Scientist: What surface does this minibinder cover on its target, the DUF5659 domain-containing protein from Bacillales?

The target sequence is: MAESKKFFAERDKIDYLLQKGYRITGVTENVSGAFVEFTKTDSTKEKETLHIMTADARKYFSSILLNKQKF

The 91-residue starting binder is: SNPRVRLILQLVRVVAREVQEAEARPGTGSKEEIRDLIGFLNTNKQLRKFIEEAIREVKDPGDIRALKRNKRIVERLIRRLIRLIRQRAAQ

The predicted pose of the binder on its target:
Amino acid sequence: MAESKKFFAERDKIDYLLQKGYRITGVTENVSGAFVEFTKTDSTKEKETLHIMTADARKYFSSILLNKQKF
Amino acid sequence: SNPRVRLILQLVRVVAREVQEAEARPGTGSKEEIRDLIGFLNTNKQLRKFIEEAIREVKDPGDIRALKRNKRIVERLIRRLIRLIRQRAAQ
């Protein structure tokens, strides 16, 4: 159950940034998870970084990137 | 160098780690697990297509070489996922 709560919290953070017009512009992996960079559309300076630790959240953002976001 | 190429290569690392973690996880063989793995397999097939598209559009020989190397990595990930799905379905 704690893992499910953590996933939902991470999903909500991703959804919030996407809803605010951010797109995924970078991903760095390390032992503690993935650091996902978001950049607001039509901006060169509005950037946010999320630390995504759950496996389910990593599958979630990668699916969004590959299926919805234009490269 | 090319941001599109850099992001694609970063994503290959992400999906490669996810395949490794899926293989290490004790599986149940449930229909939900199998459906999720098939979805992830399709995600890897989509990534292969994006790499193929990038190879046709990118000019830098170093970038093309890196993309081709990572296409082979994704092709291996696809085969590993198919094997994993078969193993979990047989449980």

Colleague: It covers a stretch of strand, a neighbouring helix and the target's tail, a surface with both hydrophobic and charged patches. The binder's first helix lies across all of these, while its second meets the target's helix and tail. Every structure here is predicted and every outcome rests on a computed interface score, with no confirmation by experiment.

Scientist: In the binder's second helix, T43 rests against target L66. What does T43L do?

Colleague: The variant outperforms the start in silico and becomes the best design so far. Leucine keeps the L66 contact and reaches target S62 and S63, probably covering this helix better than the short, polar threonine. Nearby, binder F40 meets target K59, and binder Q46 trades its contact with L66 for a hydrogen bond to target N67.

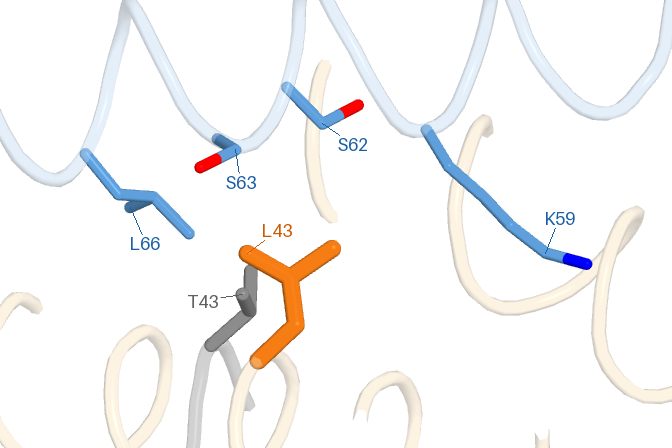
T43L, with the old side chain in gray, the new one in orange, and target K59, S62, S63 and L66 in blue. Each close-up shows one of several predicted models, with close polar atoms joined by dashes; the text follows the consensus of the predictions, so the two can differ.

Scientist: In the first helix, L7 sits against target T25, G26, L65 and F71. How does L7F fare?

Colleague: Computed binding goes down sharply, and the binder can no longer be placed reliably. A rigid ring may not fit where leucine lies between strand and helix.

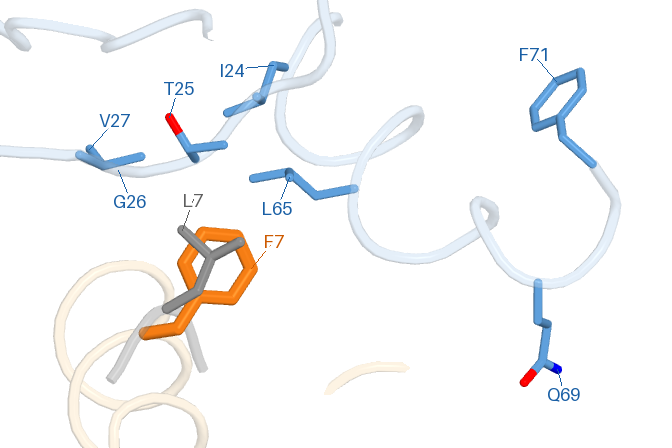
L7F, shown with target T25, G26, L65 and F71.

Scientist: Binder Q10 touches target V27 and hydrogen-bonds to its backbone. What about Q10F?

Colleague: That is a large predicted loss, with no dependable bound arrangement. Phenylalanine's side chain cannot make that hydrogen bond, which may help align the binder along the strand.

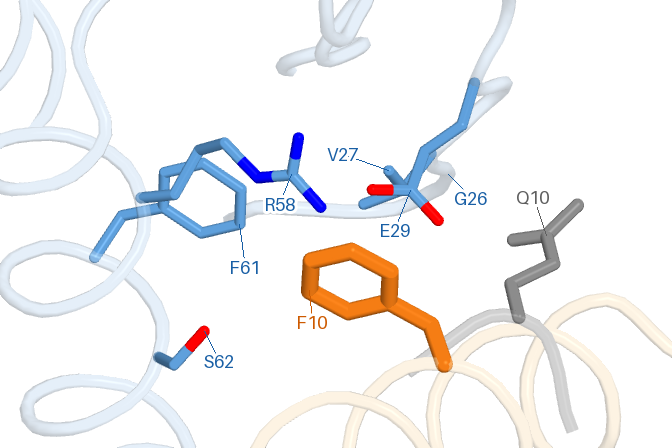
Q10F, with target V27, E29 and F61 nearby.

Scientist: Binder V14 lies against target V27 and E29. What happens with V14K?

Colleague: It is expected to be a weaker binder than the best design so far. Lysine reaches target E29, R58 and F61, and hydrogen-bonds to S62 and the R58 backbone. However, the V27 contact goes, and binder R17 loses its bonds to the backbone of target N30 and V31. The long, charged chain seems to disturb more than it adds.

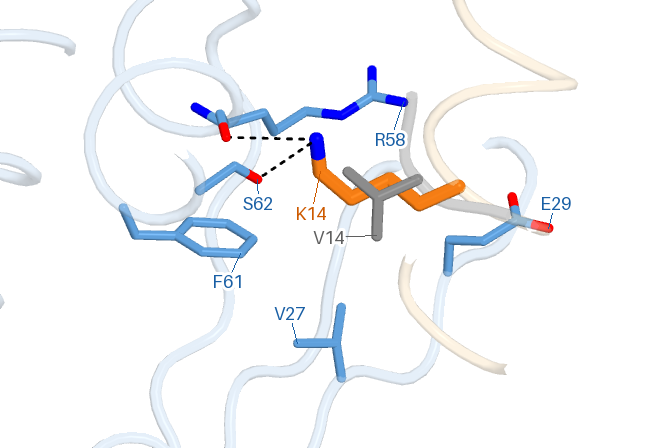
V14K among target V27, E29, R58, F61 and S62.

Scientist: And the opposite charge in place of that valine, V14E?

Colleague: It underperforms badly in silico, and its position on the target is uncertain. Plausibly, a carboxylate is unwelcome beside the target's hydrophobic V27 and acidic E29.

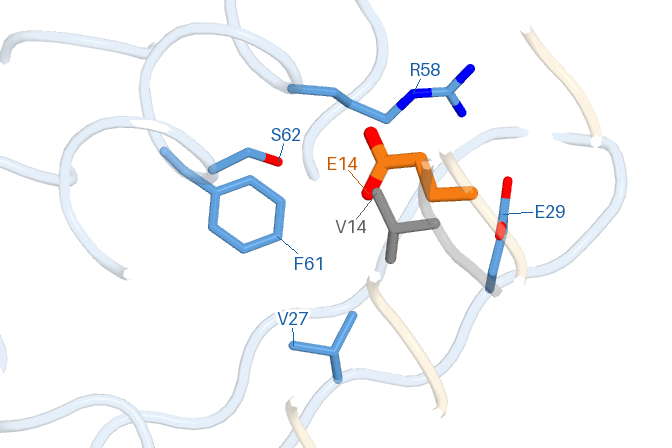
V14E, shown with target V27, E29 and R58.

Scientist: R25, in a binder loop, sits near another positive charge, target K59. What does R25W do?

Colleague: Computed binding is essentially unchanged, so arginine stays. Tryptophan removes the like-charge pairing but finds no lasting contact, suggesting that this position matters little.

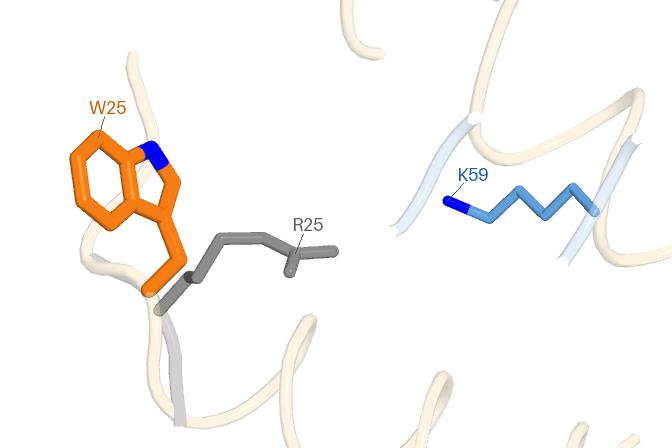
R25W, shown with target K59.

Scientist: What if V14G removes the side chain that meets target V27 and E29?

Colleague: The variant is far inferior by the score and yields no trustworthy complex. Glycine offers no side-chain packing and tends to loosen helices, and either could contribute.

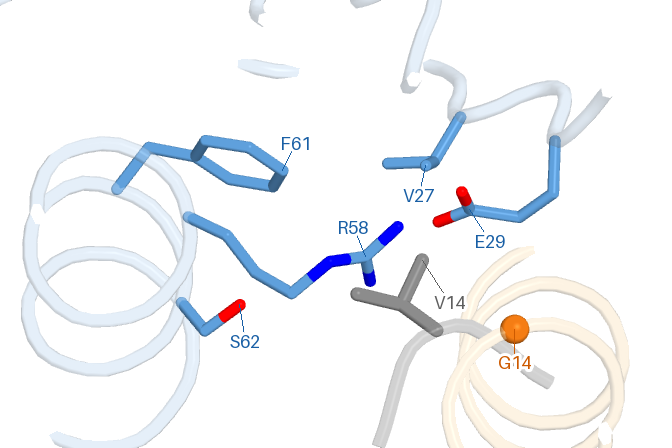
V14G, with target V27, E29 and F61 in view.

Scientist: Its neighbour V15 has no consistent contact with the target. How does V15H compare?

Colleague: It brings a large predicted gain and joins T43L in the best design so far. Histidine lies against target S62 and hydrogen-bonds to it, while binder L43 gives up its own contact there. The serine hydroxyl probably benefits from having a polar partner.

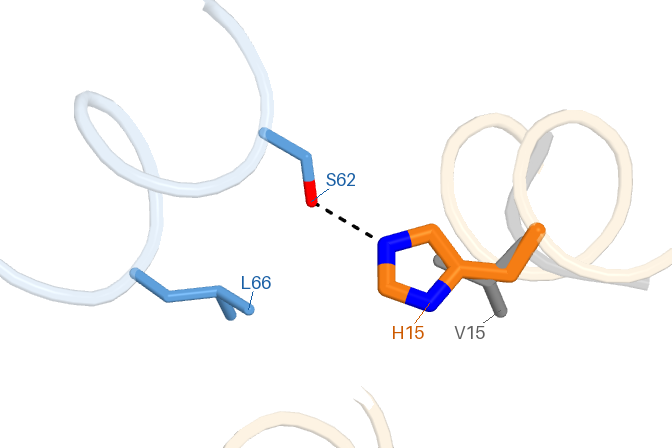
V15H beside target S62 and L66.

Scientist: Binder E18 now touches target A55 and R58, forming a salt bridge with the arginine. What follows from E18K?

Colleague: Computed binding goes down steeply. Lysine still touches R58, but the salt bridge is gone. The likely trouble is a positive charge facing the target's basic R58 and K59.

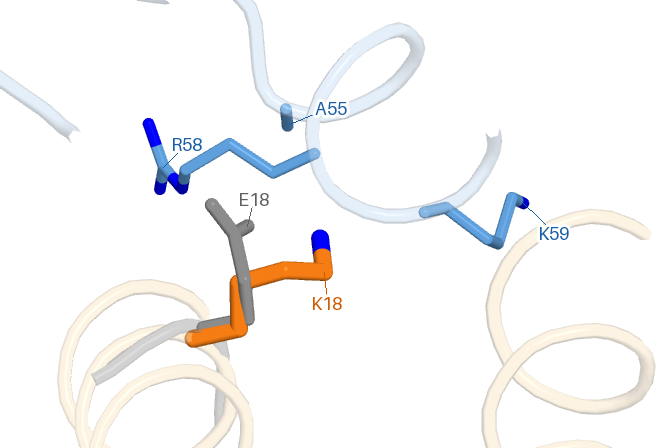
E18K, shown with target A55, R58 and K59.

Scientist: Back at binder Q10, with its bond to the backbone of target V27, what does Q10Y do?

Colleague: It is expected to be a much weaker binder. Tyrosine contacts target V27, E29 and F61 and hydrogen-bonds to E29 and R58. Yet the backbone bond disappears, and binder V14 loses its contacts with V27, E29 and F61. The ring apparently sacrifices glutamine's bond, as phenylalanine would, and displaces a neighbour too.

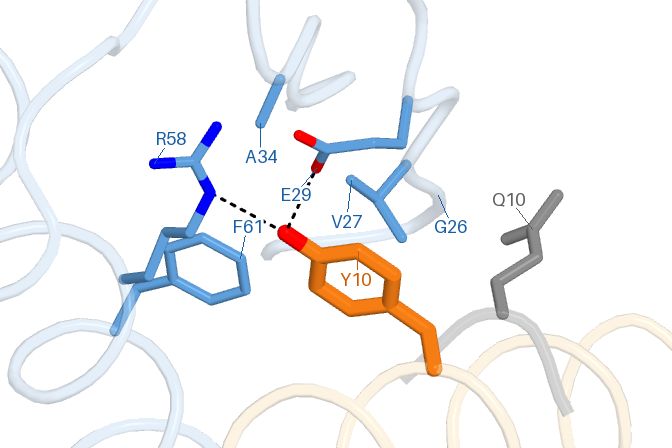
Q10Y among target V27, E29, R58 and F61.

Scientist: In the best design so far, V14 nestles among target V27, E29, R58 and F61. What about V14I?

Colleague: It underperforms by a wide margin in silico. Isoleucine touches the same residues, so the contacts do not explain the drop. Together with the other replacements here, it suggests a hydrophobic space closely matched to valine.

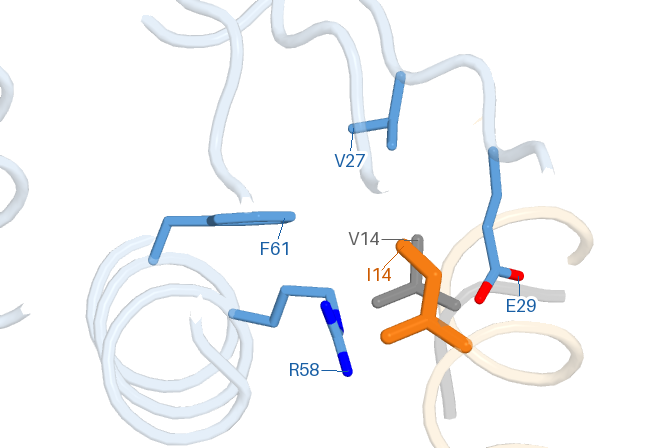
V14I among target V27, E29, R58 and F61.

Scientist: Binder H15 touches and hydrogen-bonds to target S62. How does H15N fare?

Colleague: The predicted loss is large. Asparagine makes no stable target contact, while binder L11 loses target S62 and binder V14 loses target F61. Although polar, it may be too short to do histidine's job.

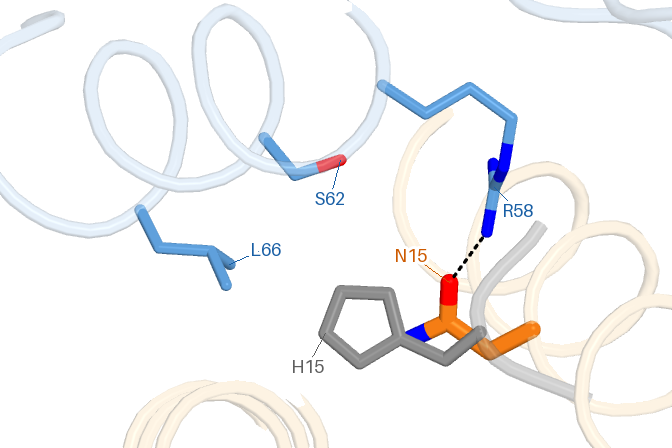
H15N, shown with target R58, S62 and L66.

Scientist: Binder R17 forms a salt bridge with target E29, bonds to the backbone of N30 and V31, and lies near the positive R58. What does R17Y change?

Colleague: The variant is about level by the score, and R17 is kept. Tyrosine leans on target E29 and R58 instead, and binder E21 loses its salt bridge to R58. New packing and less repulsion may offset the missing polar bonds.

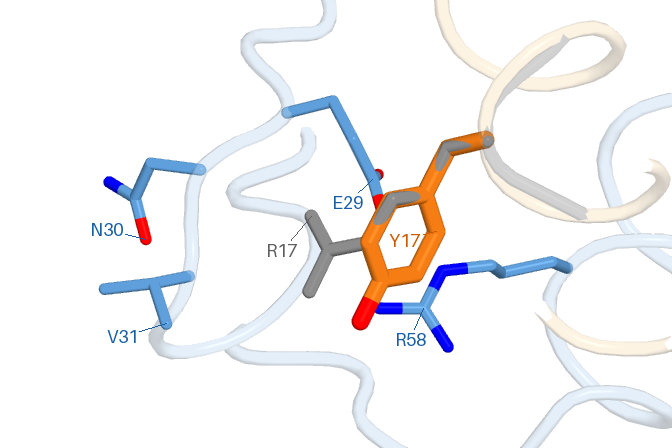
R17Y beside target E29, N30, V31 and R58.

Scientist: What about L7W, replacing the leucine against target T25, G26, L65 and F71?

Colleague: Computed binding goes down. Tryptophan keeps L65 and F71 but leaves T25 and G26, and binder Q10 shifts its backbone bond from target V27 to E29. As with phenylalanine, the ring seems a poor fit beside the strand.

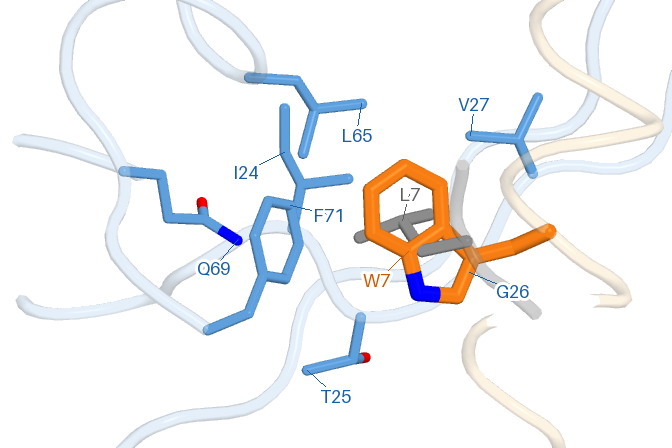
L7W, with target T25, G26, V27, L65 and F71 in view.

Scientist: Binder L11 rests on S62, L65 and L66 of the target helix. How does L11F compare?

Colleague: It is inferior by the score. The ring keeps S62 and L65 and extends to target I24, V27 and F61, but leaves L66, and binder V14 loses F61. It may compete for space that valine uses well.

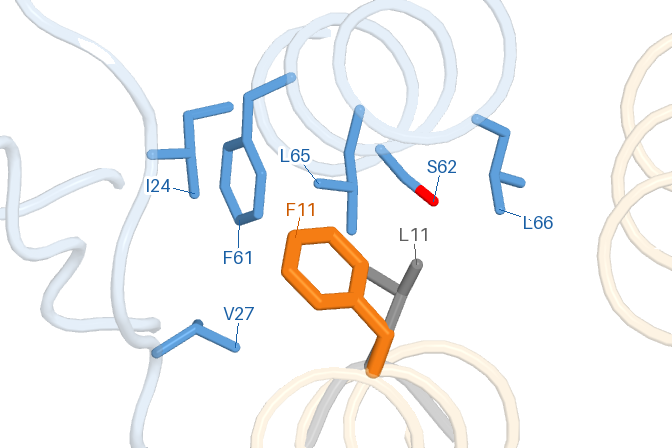
L11F among target I24, V27, F61, S62, L65 and L66.

Scientist: In the binder's second helix, F50 contacts target L66 and F71. What happens with F50V?

Colleague: It outperforms the best design so far in silico and is carried forward. Valine touches only F71, but binder I8 and L11 now reach that residue too, and binder E18 meets target K59. The smaller side chain may let the target's tail settle against the first helix.

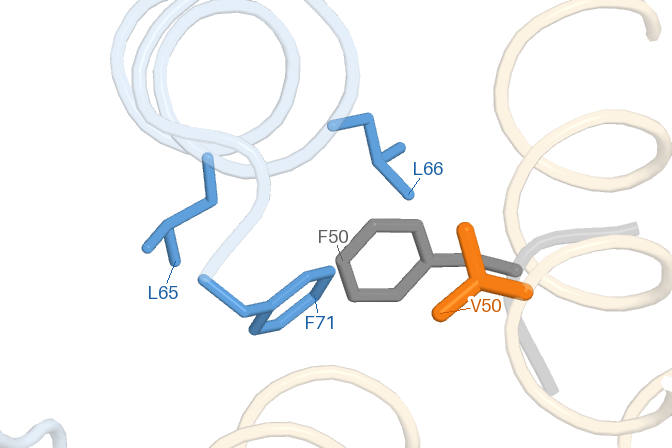
F50V, shown with target L65, L66 and F71.

Scientist: In that design, H15 still hydrogen-bonds to target S62. What does H15Y do?

Colleague: A much weaker binder is expected. Tyrosine also bonds to S62, and presses against it and target L66, but binder L11 loses target L65 and F71, and binder V14 loses target R58. The bond alone is evidently insufficient, and the larger ring may push its neighbours away.

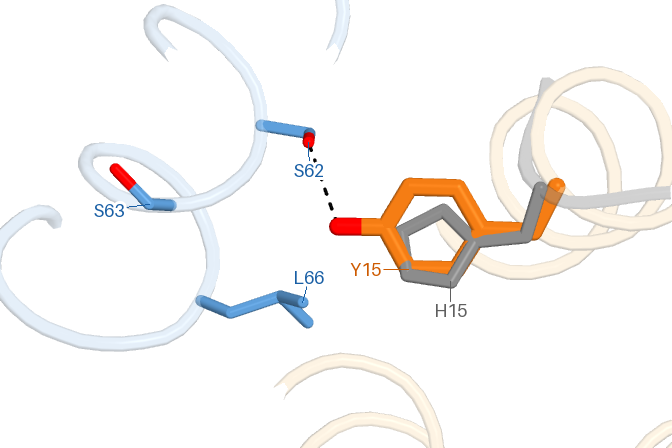
H15Y beside target S62, S63 and L66.

Scientist: Binder R13 only grazes target E29. And R13N?

Colleague: There is no appreciable predicted change, so R13 remains. Asparagine likewise just brushes E29, which suggests a peripheral position. Binder R17 loses its salt bridge to E29 at little apparent cost.

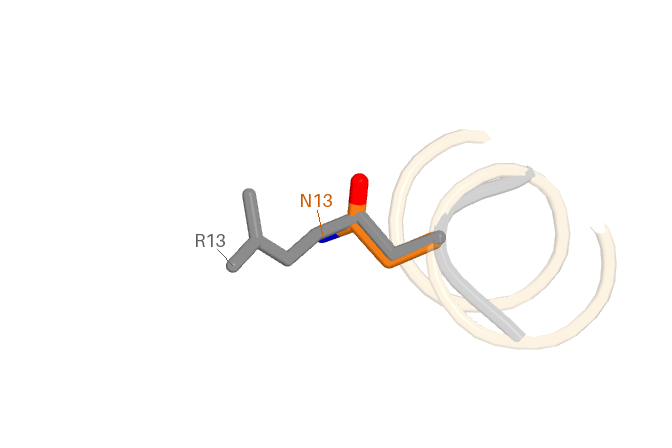
R13N, with no target residue near enough to be drawn.

Scientist: Which design is best overall?

Colleague: The one combining T43L, V15H and F50V, which far outperforms the start in silico and has a confidently predicted interface.

Its sequence is: SNPRVRLILQLVRVHAREVQEAEARPGTGSKEEIRDLIGFLNLNKQLRKVIEEAIREVKDPGDIRALKRNKRIVERLIRRLIRLIRQRAAQ

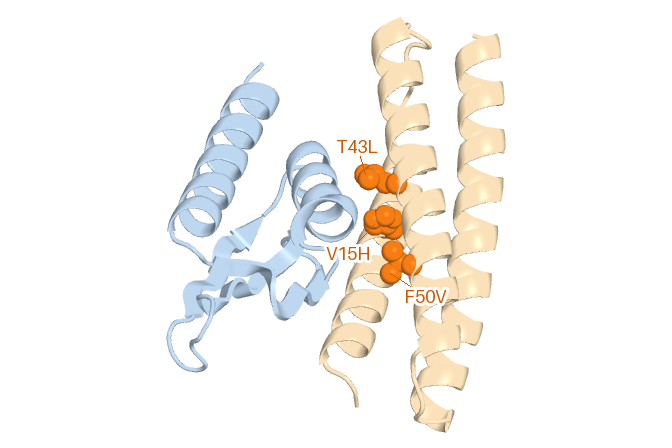
The whole final complex, with the target in pale blue, the binder in pale orange and the side chains changed from the start as orange spheres.

Scientist: So what does this target want from a binder?

Colleague: The predictions favor a closely fitted aliphatic face on the binder's first helix: L7 between the target's strand and helix, L11 on that helix, and V14 against target V27 and F61. On the second helix, they prefer leucine to threonine at 43, over target L66, and valine to phenylalanine at 50, beside target F71.

They also favor specific polar partners: Q10 for the backbone of target V27, H15 for target S62, and an acidic E18 for target R58 and K59. Binder positions 13, 17 and 25 each tolerate the one replacement tried.

They disfavor aromatic rings at binder positions 7, 10 and 11, a charge or change of size at 14, asparagine or tyrosine in place of H15, and a positive charge at 18. In these models, a side chain that adds contacts of its own often fares worse when it costs its neighbours theirs.